# Reading a nanobody interface, one substitution at a time

The target here is topology modulation protein from Enterococcaceae, or possibly one domain of it. The binder is a nanobody, a single antibody domain that reaches its target mainly through three loops, CDR1, CDR2 and CDR3. Residues in both chains are numbered sequentially along the sequences shown.

Target sequence: MNLQTSKRILIIGSPGSGKSTLAGILEKKLSLPVIHLDQINWKNNKETLSSQEFDEKLISILSSRVWIIDGNYNRTLELRIQAADTVIWLDFPRLLCVYRVLKRYILGKFRESSYGNPNRLEKEFISFIWHFNKTNKPNMLFLMKKYEKNCQFYQIKRPKEIKQLFV

Starting binder sequence: QVQLVESGGGSVQAGGSLRLSCAASGVFDDFSIMGWFRQAPGKQREFVAAIRRDGIFIYYADSVKGRFTITRDNAKNTMYLQMDSLKPEDTAVYYCNAPNPTSPTGVEKYWGQGTQVTVSS

Co-folded model of the target and the binder:
């Protein structure tokens, strides 16, 4: 796998898959700016953007020549894939993703996290992680096929395969 | 240096059609995204449509989907917006934009001067 020529990288995966960690590693190795979609969705501490406001910000970012985007937001997934030259899909087992979220929650209780509501462990959030692949994997496979001639796709099924991105 | 010139604006009755053009000077790669935005008096500028030079990326705002069609002619370095079934709420100054090729992040963009579209009842 060769990311040295990649300029517009999209990172997709369940919470607990390590998207943000990989984004940070790639930012340093490739000198590309990282945009975290969850951070741009907030108007202020209390309000999220409307779909129109979010899409306008997203179009502006996607018009840039270089970026790494970390975030899922299924509604805009195809739009983001159309703009990317590289998609890295962290397709890890749901048990691993749940384990990592639980581990982070426990460690966050001892270290006071700086995320918004970072240490809340809601049943709905765990359910989202548990069902992420059932809900999202068929669409990702469809989009990979649809855009295979225009974009490099890397489906990473195990954390140890991440090393393959750097050879 | 990129220069953008919009044309094709004018006045039309509701239900009518107009075709806007955006002629660009400059060098763009296949992944360059050009867009149309509009601004009605007293309102913020809003996104209308965008297209990448390779034709793969095409996106429309919900308010114009199904009525507007964005196209490009790469040989003429020109982008078009075909506007059908026009409504009075489509009245605005329409601007095109293109990426600034000297910006490392691509955040800076060139904008045209705008072309007025007026749709009367």
């Amino acid at each position: 796998m060769n990311l040295q020529t990649s300029k517009r990288i999209l990172i997709i995966g369940s919470p607990g898959s390590g998207k943000s960690t990989l984004a940070g590693i790639l930012e340093k190795k490739l000198s590309l700016p990282v945009i975290h979609l969850d951070q741009i969705n907030w108007k202020n501490n209390k309000e999220t953007l409307s779909s129109q406001e979010f899409d306008e910000k997203l179009i502006s970012i996607l018009s840039s020549r270089v970026w790494i985007i970390d975030g899922n937001y299924n509604r805009t997934l195809e739009l983001r894939i159309q703009a990317a030259d590289t998609v890295i899909w962290l397709d890890f087992p749901r048990l691993l993703c749940v384990y990592r979220v639980l581990k982070r929650y426990i460690l966050g209780k001892f270290r006071e996290s700086s995320y918004g509501n970072p240490n809340r462990l809601e049943k709905e959030f765990i359910s989202f992680i548990w069902h992420f692949n059932k809900t999202n994997k068929p669409n990702m496979l469809f989009l990979m096929k649809k855009y295979e001639k225009n974009c490099q796709f890397y489906q990473i099924k195990r954390p140890k395969e991440i090393k393959q991105l750097f050879v | 240096q990129v220069q953008l010139v919009e044309s094709g604006g004018g006045s039309v009755q509701a239900g009518g059609s107009l075709r806007l053009s955006c002629a660009a000077s400059g060098v763009f790669d296949d992944f360059s995204i050009m867009g149309w935005f509009r601004q009605a008096p007293g309102k913020q500028r809003e996104f209308v449509a965008a297209i990448r030079r390779d034709g793969i990326f095409i996106y429309y705002a919900d308010s114009v989907k199904g009525r507007f069609t964005i196209t490009r002619d790469n040989a003429k370095n020109t982008m078009y917006l075909q506007m059908d079934s026009l409504k009075p709420e489509d009245t605005a100054v329409y601007y095109c934009n293109a990426p600034n090729p000297t910006s490392p992040t691509g955040v800076e963009k060139y904008w045209g001067q705008g072309t007025q579209v007026t749709v009367s009842s």

The nanobody covers a mixed surface built largely from helices. One stretch, from Gln52 to Ser63, offers acidic Asp55 and Glu56 beside greasy Ile59 and Leu62. A second, around Leu79, Gln82 and Ala83, forms a small, mostly apolar patch. Between and beside them lie the positively charged Arg8 and Arg65 and the small polar Ser63 and Ser64.

In the starting model, each loop has its own ground. In CDR1, the binder's Asp29 forms a salt bridge with target Arg65, Phe31 lies against Arg8, and Ile33 meets Ser63. In CDR2, Phe57 covers the apolar patch while Arg52 hydrogen-bonds to the backbone of Gln82 and Ala83. In CDR3, the backbones of Thr105 and Gly106 hydrogen-bond to Ser64.

Structures and binding changes alike are a computational model's predictions; none of them has been measured in a laboratory.

## 1. G106Q in CDR3

With G106Q, the association of this binder with the target is predicted to improve, so the substitution is kept. Gly106 has no side chain and offers only its backbone, which hydrogen-bonds to target Ser64. Gln106 replaces that with a side-chain hydrogen bond to the backbone of Ser63, and it also rests against Arg65. Elsewhere, the binder's Phe47 loses its contacts with Glu56. A likely reason for the gain is that a long, polar, uncharged side chain can serve a polar neighborhood where glycine has little to give.

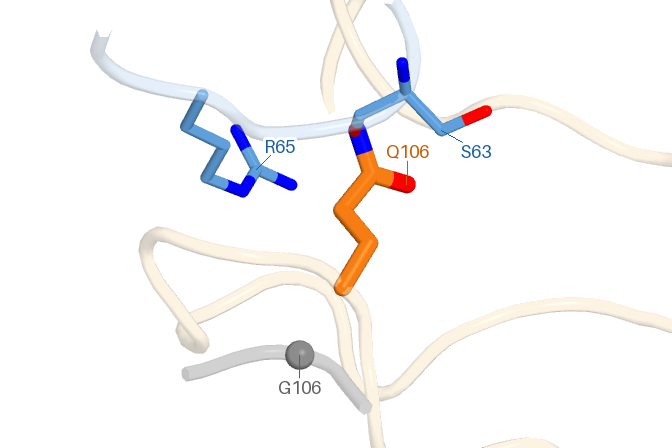
Close-up of G106Q with the old binder laid onto the new pose: old side chain gray, new one orange, and target residues Ser63 and Arg65 blue. The close-ups each come from a single predicted structure, whose polar contacts are dashed; a bond that most other predictions lack is treated as absent in the text.

## 2. F31N in CDR1

In the model's ranking, F31N appears to compromise binding severely, and the parent sequence stays as it was, with G106Q alone. Phe31 is a large aromatic residue lying against the target's Arg8. Asn31 is smaller and polar, and with it the model no longer settles on a binding pose it trusts, so there are no new contacts to interpret. Losing the broad aromatic surface beside Arg8 may be part of the cause, but that remains an inference.

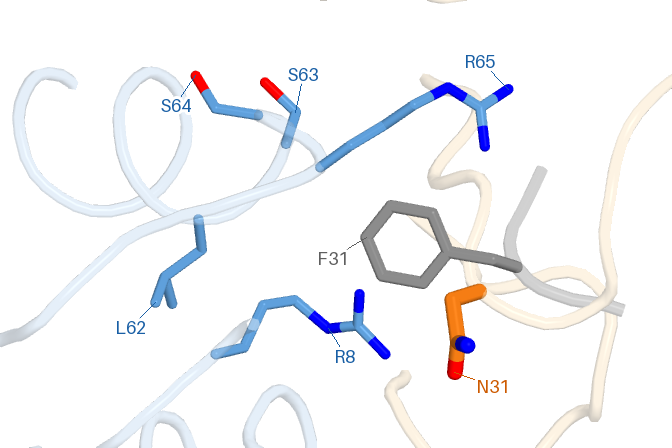
Close-up of F31N with target residues Arg8, Leu62, Ser63, Ser64 and Arg65.

## 3. P99N in CDR3

If the binder is given P99N, it will likely bind the target much better, and the substitution joins the parent sequence. Pro99 has no steady contact with the target, whereas Asn99 sits against Ser60, a small polar partner for a small polar side chain.

The whole binder also shifts in the model. Ile33 now reaches Leu62, Phe37 meets Glu56, and Gln44 hydrogen-bonds to Ser50. In exchange, Arg52 loses its hydrogen bonds to the backbone of Gln82 and Ala83, and Phe57 lets go of Leu62. The predicted gain may therefore owe as much to the new placement as to Asn99's own contact.

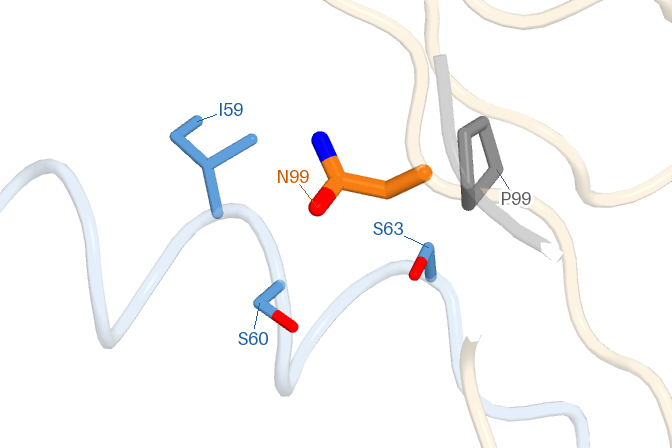
Close-up of P99N with the old binder laid onto the new pose, and target residues Ile59, Ser60 and Ser63.

## 4. R52Q and F57Y in CDR2

With R52Q and F57Y together, the association of this binder with the target is predicted to deteriorate sharply; neither is carried forward. In the shifted pose, Arg52 lies near the target's Arg8, a meeting of like charges, yet replacing it with neutral Gln52 leaves no steady contact at all. Phe57 covers Leu79, Gln82 and Ala83, while Tyr57 keeps only Gln82. Tyrosine's added hydroxyl may suit this mostly apolar patch less well than a plain ring. Since the two changes came together, their shares of the loss can't be separated.

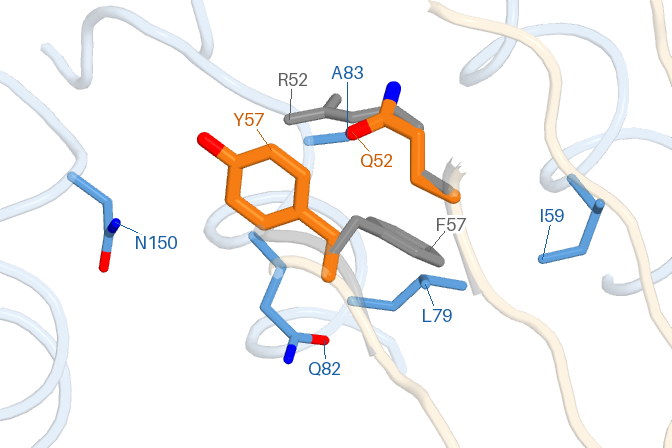
Close-up of R52Q and F57Y with target residues Ile59, Leu79, Gln82, Ala83 and Asn150.

## 5. P101L and T102I in CDR3

By the model's estimate, P101L and T102I together appear to compromise binding, and the parent sequence is unchanged. Leu101 keeps Pro101's contact with target Arg65 and adds one with Ser64. Thr102 only grazes Arg65, and Ile102 has no steady contact.

The losses are nearby: Pro104 gives up a backbone-to-backbone hydrogen bond with the target's Val66, and Val107 loses Ser64. Lys109 does gain a contact with Ser60. One plausible reading is that the pair disturbs how the rest of CDR3 sits, which would outweigh the extra contact at Leu101.

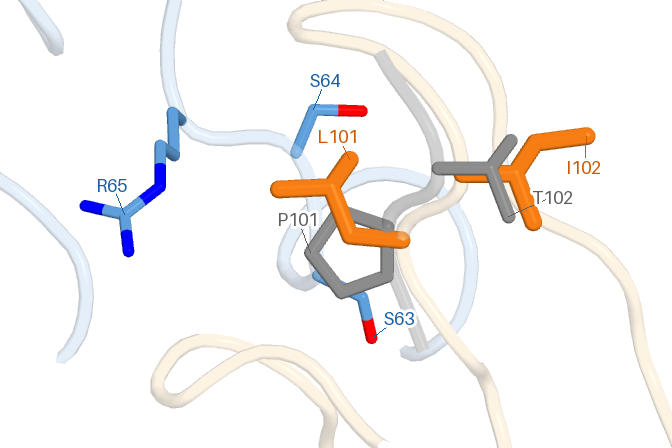
Close-up of P101L and T102I with target residues Ser63, Ser64 and Arg65.

## 6. F31N and F57L in CDR1 and CDR2

If the binder is given F31N and F57L together, it will likely bind the target better, and both enter the parent sequence. Phe31 now lies against Arg8 and Arg65; Asn31 makes only glancing contact with those two and Ser63. Leu57 covers the same three residues as Phe57 did: Leu79, Gln82 and Ala83. Around them, Ile33 gains Ile59, and Arg52 regains its hydrogen bonds to the backbone of Gln82 and Ala83.

F31N looked very harmful on its own in the second design, but that was before P99N and the shifted pose, and without F57L. The model does not show which difference matters. Leucine is apolar like phenylalanine, which fits its keeping the contacts with the patch.

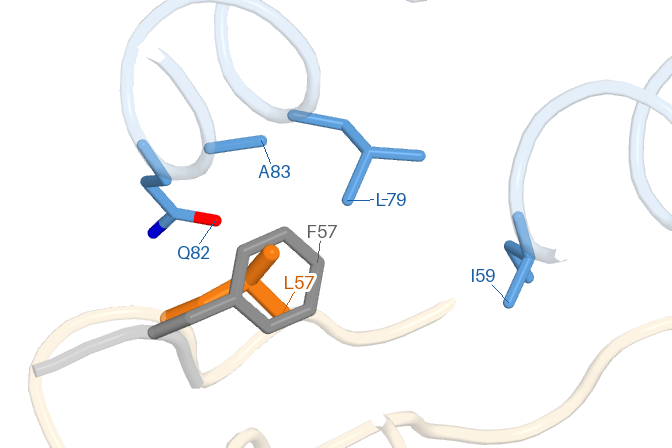
Close-up of F57L, from the design that pairs it with F31N, with target residues Leu79, Gln82, Ala83 and Ile59.

## 7. D30S in CDR1

With D30S, the association of this binder with the target is predicted to hold at about the same level, and the substitution is not carried forward. Neither Asp30 nor Ser30 has a steady contact with the target, so removing this negative charge seems to cost little. Thr105 in CDR3 picks up a contact with Pro33, with no clear predicted benefit.

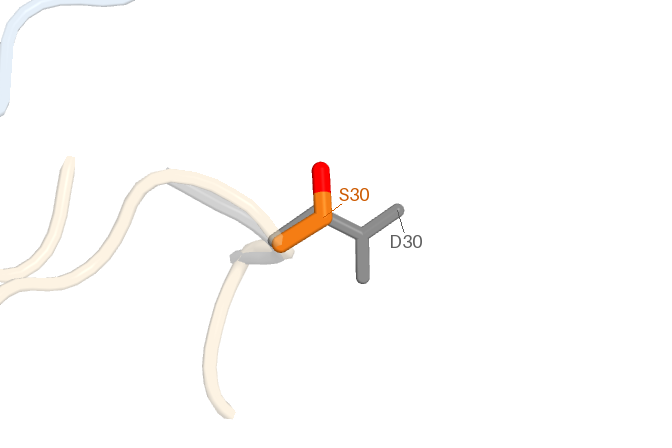
Close-up of D30S, with no target residue close enough to be drawn.

## 8. G55R and I56K in CDR2

In the model's ranking, G55R and I56K together appear to be roughly neutral, and the parent sequence stands. Neither Gly55 nor Arg55 holds on to the target. Ile56 rests against Asn150, while Lys56 only brushes Asn150 and Gln82. Arg52 also loses its hydrogen bond to the backbone of Gln82. Since Asn150 is polar, an apolar isoleucine may have gained little there in the first place, which would fit the small effect of replacing it.

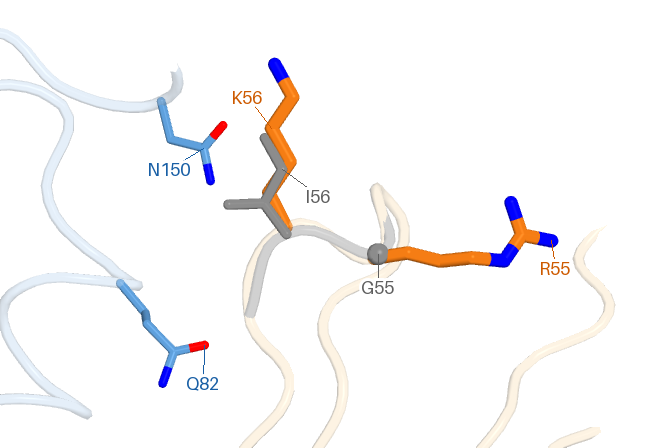
Close-up of G55R and I56K with target residues Gln82 and Asn150.

## 9. D30S and S32A in CDR1

If the binder is given D30S and S32A, it will likely bind the target about as well as before; the parent sequence is kept. None of the old or new side chains has a steady contact with the target. That agrees with the earlier D30S result, and suggests that the small polar group of Ser32 isn't needed for binding either.

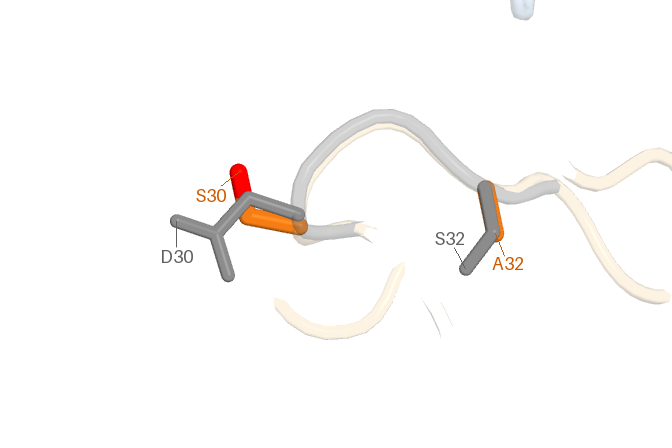
Close-up of D30S and S32A, with no target residue close enough to be drawn.

## 10. E108Q in CDR3

With E108Q, the association of this binder with the target is predicted to stay much the same, and Glu108 remains in the parent sequence. The substitution removes a negative charge while keeping a similar size and shape. Neither side chain has a steady contact with the target, so the charge probably has little direct role here, even though CDR3 as a whole is central to the interface.

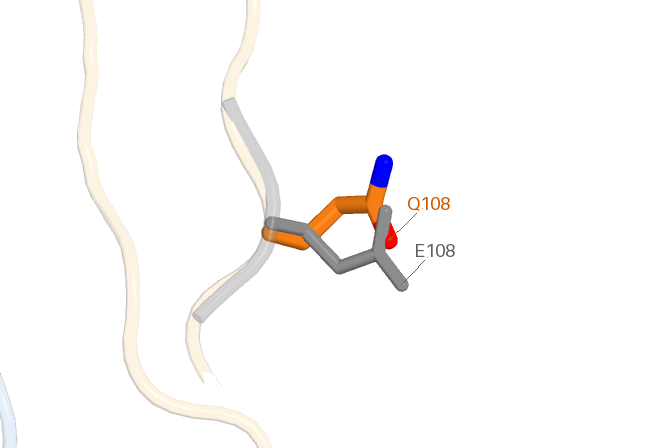
Close-up of E108Q, with no target residue close enough to be drawn.

## 11. D30S and I56K in CDR1 and CDR2

In the model's ranking, D30S and I56K together appear to be about neutral, and neither is carried forward. Position 30 again stays clear of the target. Lys56 again swaps the contact between Ile56 and Asn150 for a glancing touch on Asn150 and Gln82. The contact at position 56 looks dispensable in this setting too.

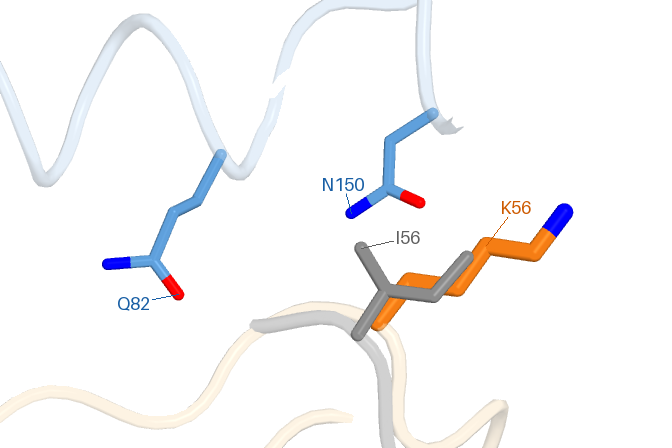
Close-up of I56K, from the design that pairs it with D30S, with target residues Gln82 and Asn150.

## 12. G55R in CDR2

If the binder is given G55R alone, it will likely bind the target no differently, and Gly55 stays. Arg55 is long and positively charged but finds no steady partner on the target. Its charge therefore seems to bring neither a useful attraction nor a noticeable penalty.

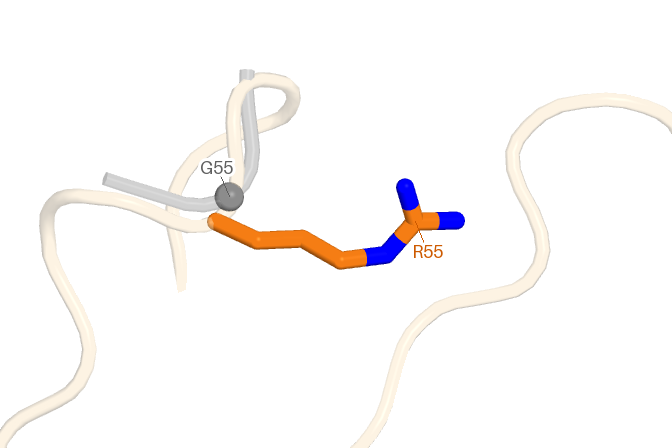
Close-up of G55R, with no target residue close enough to be drawn.

## 13. D29Y and Y59K in CDR1 and CDR2

With D29Y and Y59K together, the association of this binder with the target is predicted to deteriorate, and the parent sequence is unchanged. Asp29 both touches Arg65 and forms a salt bridge with it; Tyr29 keeps the touch but, being uncharged, not the salt bridge. Tyr59 hydrogen-bonds to the backbone of Arg75 and lies against Glu78 and Leu79. Lys59 keeps only Leu79 and brings a positive charge close to Arg75.

There are gains: Asn31 hydrogen-bonds to the backbone of Ser64, the backbone of Pro101 hydrogen-bonds to Arg65, and Val107 meets Ser63. They don't appear to make up for a poorer match of charges, though the two substitutions can't be judged separately.

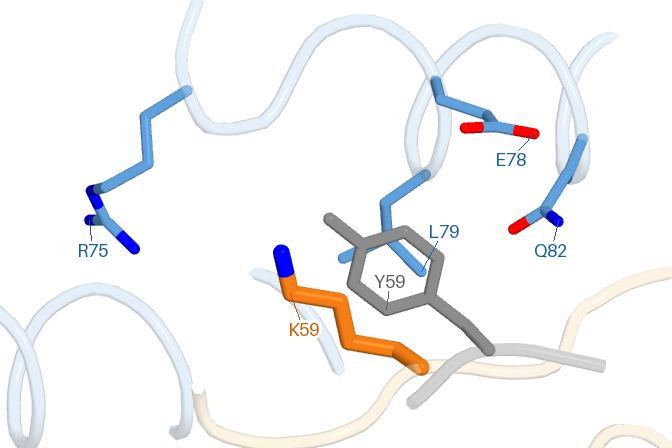
Close-up of Y59K, from the design that pairs it with D29Y, with target residues Arg75, Glu78, Leu79 and Gln82.

## 14. P101F and P104R in CDR3

In the model's ranking, P101F and P104R together appear to compromise binding, and both prolines stay. Phe101 still lies against Arg65, as Pro101 does. The larger change is at position 104, where Pro104 pairs backbone to backbone with Arg65 and Val66. Arg104 instead hydrogen-bonds through its side chain to the backbone of Ser31 and through its own backbone to Ser64. Val107 also gains Ser63. Placing a positive charge in a region that already holds Arg65 may be unfavorable, but the contacts alone don't settle the matter.

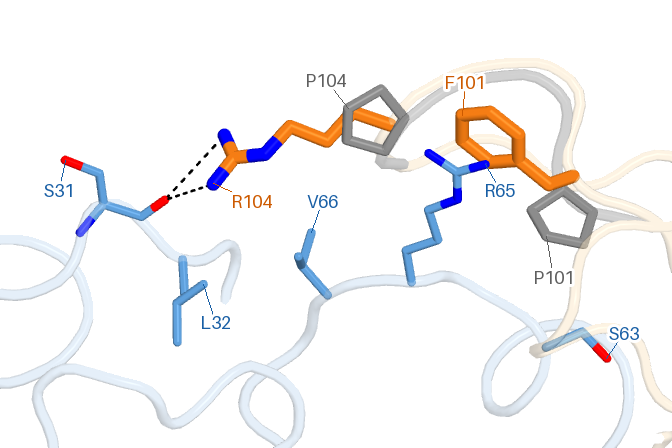
Close-up of P101F and P104R with target residues Ser31, Leu32, Ser63, Arg65 and Val66.

## 15. F28L and I56K in CDR1 and CDR2

If the binder is given F28L and I56K, it will likely bind the target about equally well, and neither is adopted. Phe28 and Leu28 both lack steady contact with the target. Lys56 once more gives only a light touch on Gln82 and Asn150. Asn31 gains hydrogen bonds to the backbone of Ser63 and Ser64, yet the prediction barely moves, and the contacts don't explain why.

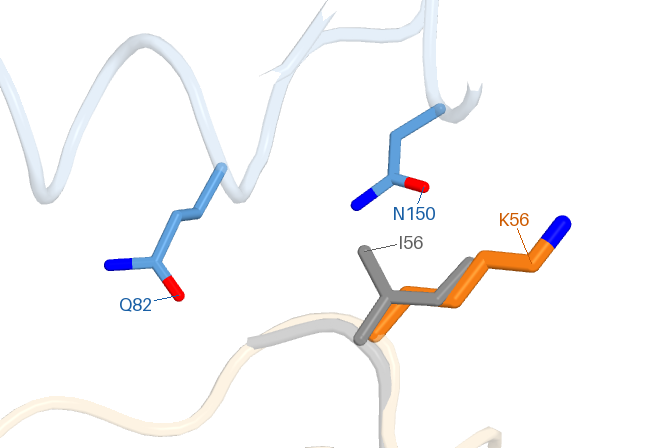
Close-up of I56K, from the design that pairs it with F28L, with target residues Gln82 and Asn150.

## The best design and what this target wants

The best predicted design is the one from the sixth step, carrying G106Q, P99N, F31N and F57L. It is predicted to bind far better than the starting sequence.

Final binder sequence: QVQLVESGGGSVQAGGSLRLSCAASGVFDDNSIMGWFRQAPGKQREFVAAIRRDGILIYYADSVKGRFTITRDNAKNTMYLQMDSLKPEDTAVYYCNANNPTSPTQVEKYWGQGTQVTVSS

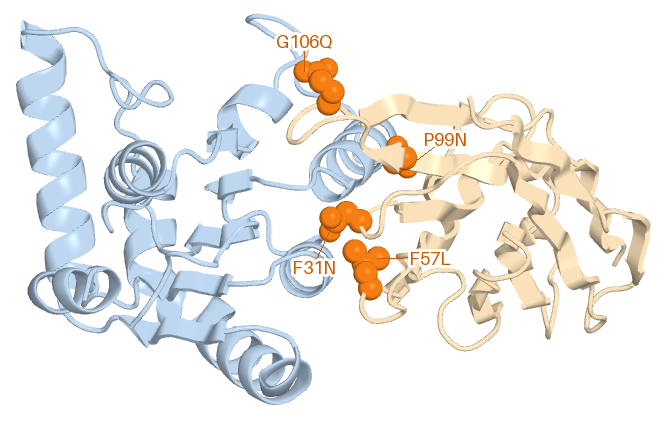
The whole final complex, with the target pale blue, the binder pale orange, and the side chains that differ from the start shown as orange spheres.

For the apolar patch of Leu79, Gln82 and Ala83, the predictions favor a purely apolar side chain at position 57. Leucine and phenylalanine both cover it, while tyrosine appears only in a design that fares much worse alongside R52Q. Arg52 is worth keeping for its hydrogen bonds to the backbone there, though the same pairing leaves its own weight uncertain.

Near Arg65, the predictions favor keeping acidic Asp29, and near Arg75 they favor keeping Tyr59 rather than a positive charge. Those two were tested only together, so this advice is tentative.

In CDR3, small polar Asn99 suits Ser60, and Gln106 suits the stretch of Ser63 and Arg65. Pro101 and Pro104 are best left alone: every design that alters Pro101 is predicted to be worse, though always with a second change. Bulkier side chains there keep the contact with Arg65 without helping.

Position 31 depends on context. Asparagine looks poor in the early pose but acceptable in the later one beside Leu57, so a verdict reached in one background should be checked again after the pose moves.

Positions 28, 30, 32, 55, 56 and 108 look tolerant of the changes tried. They are poor places to seek affinity, but they may offer freedom for tuning other properties.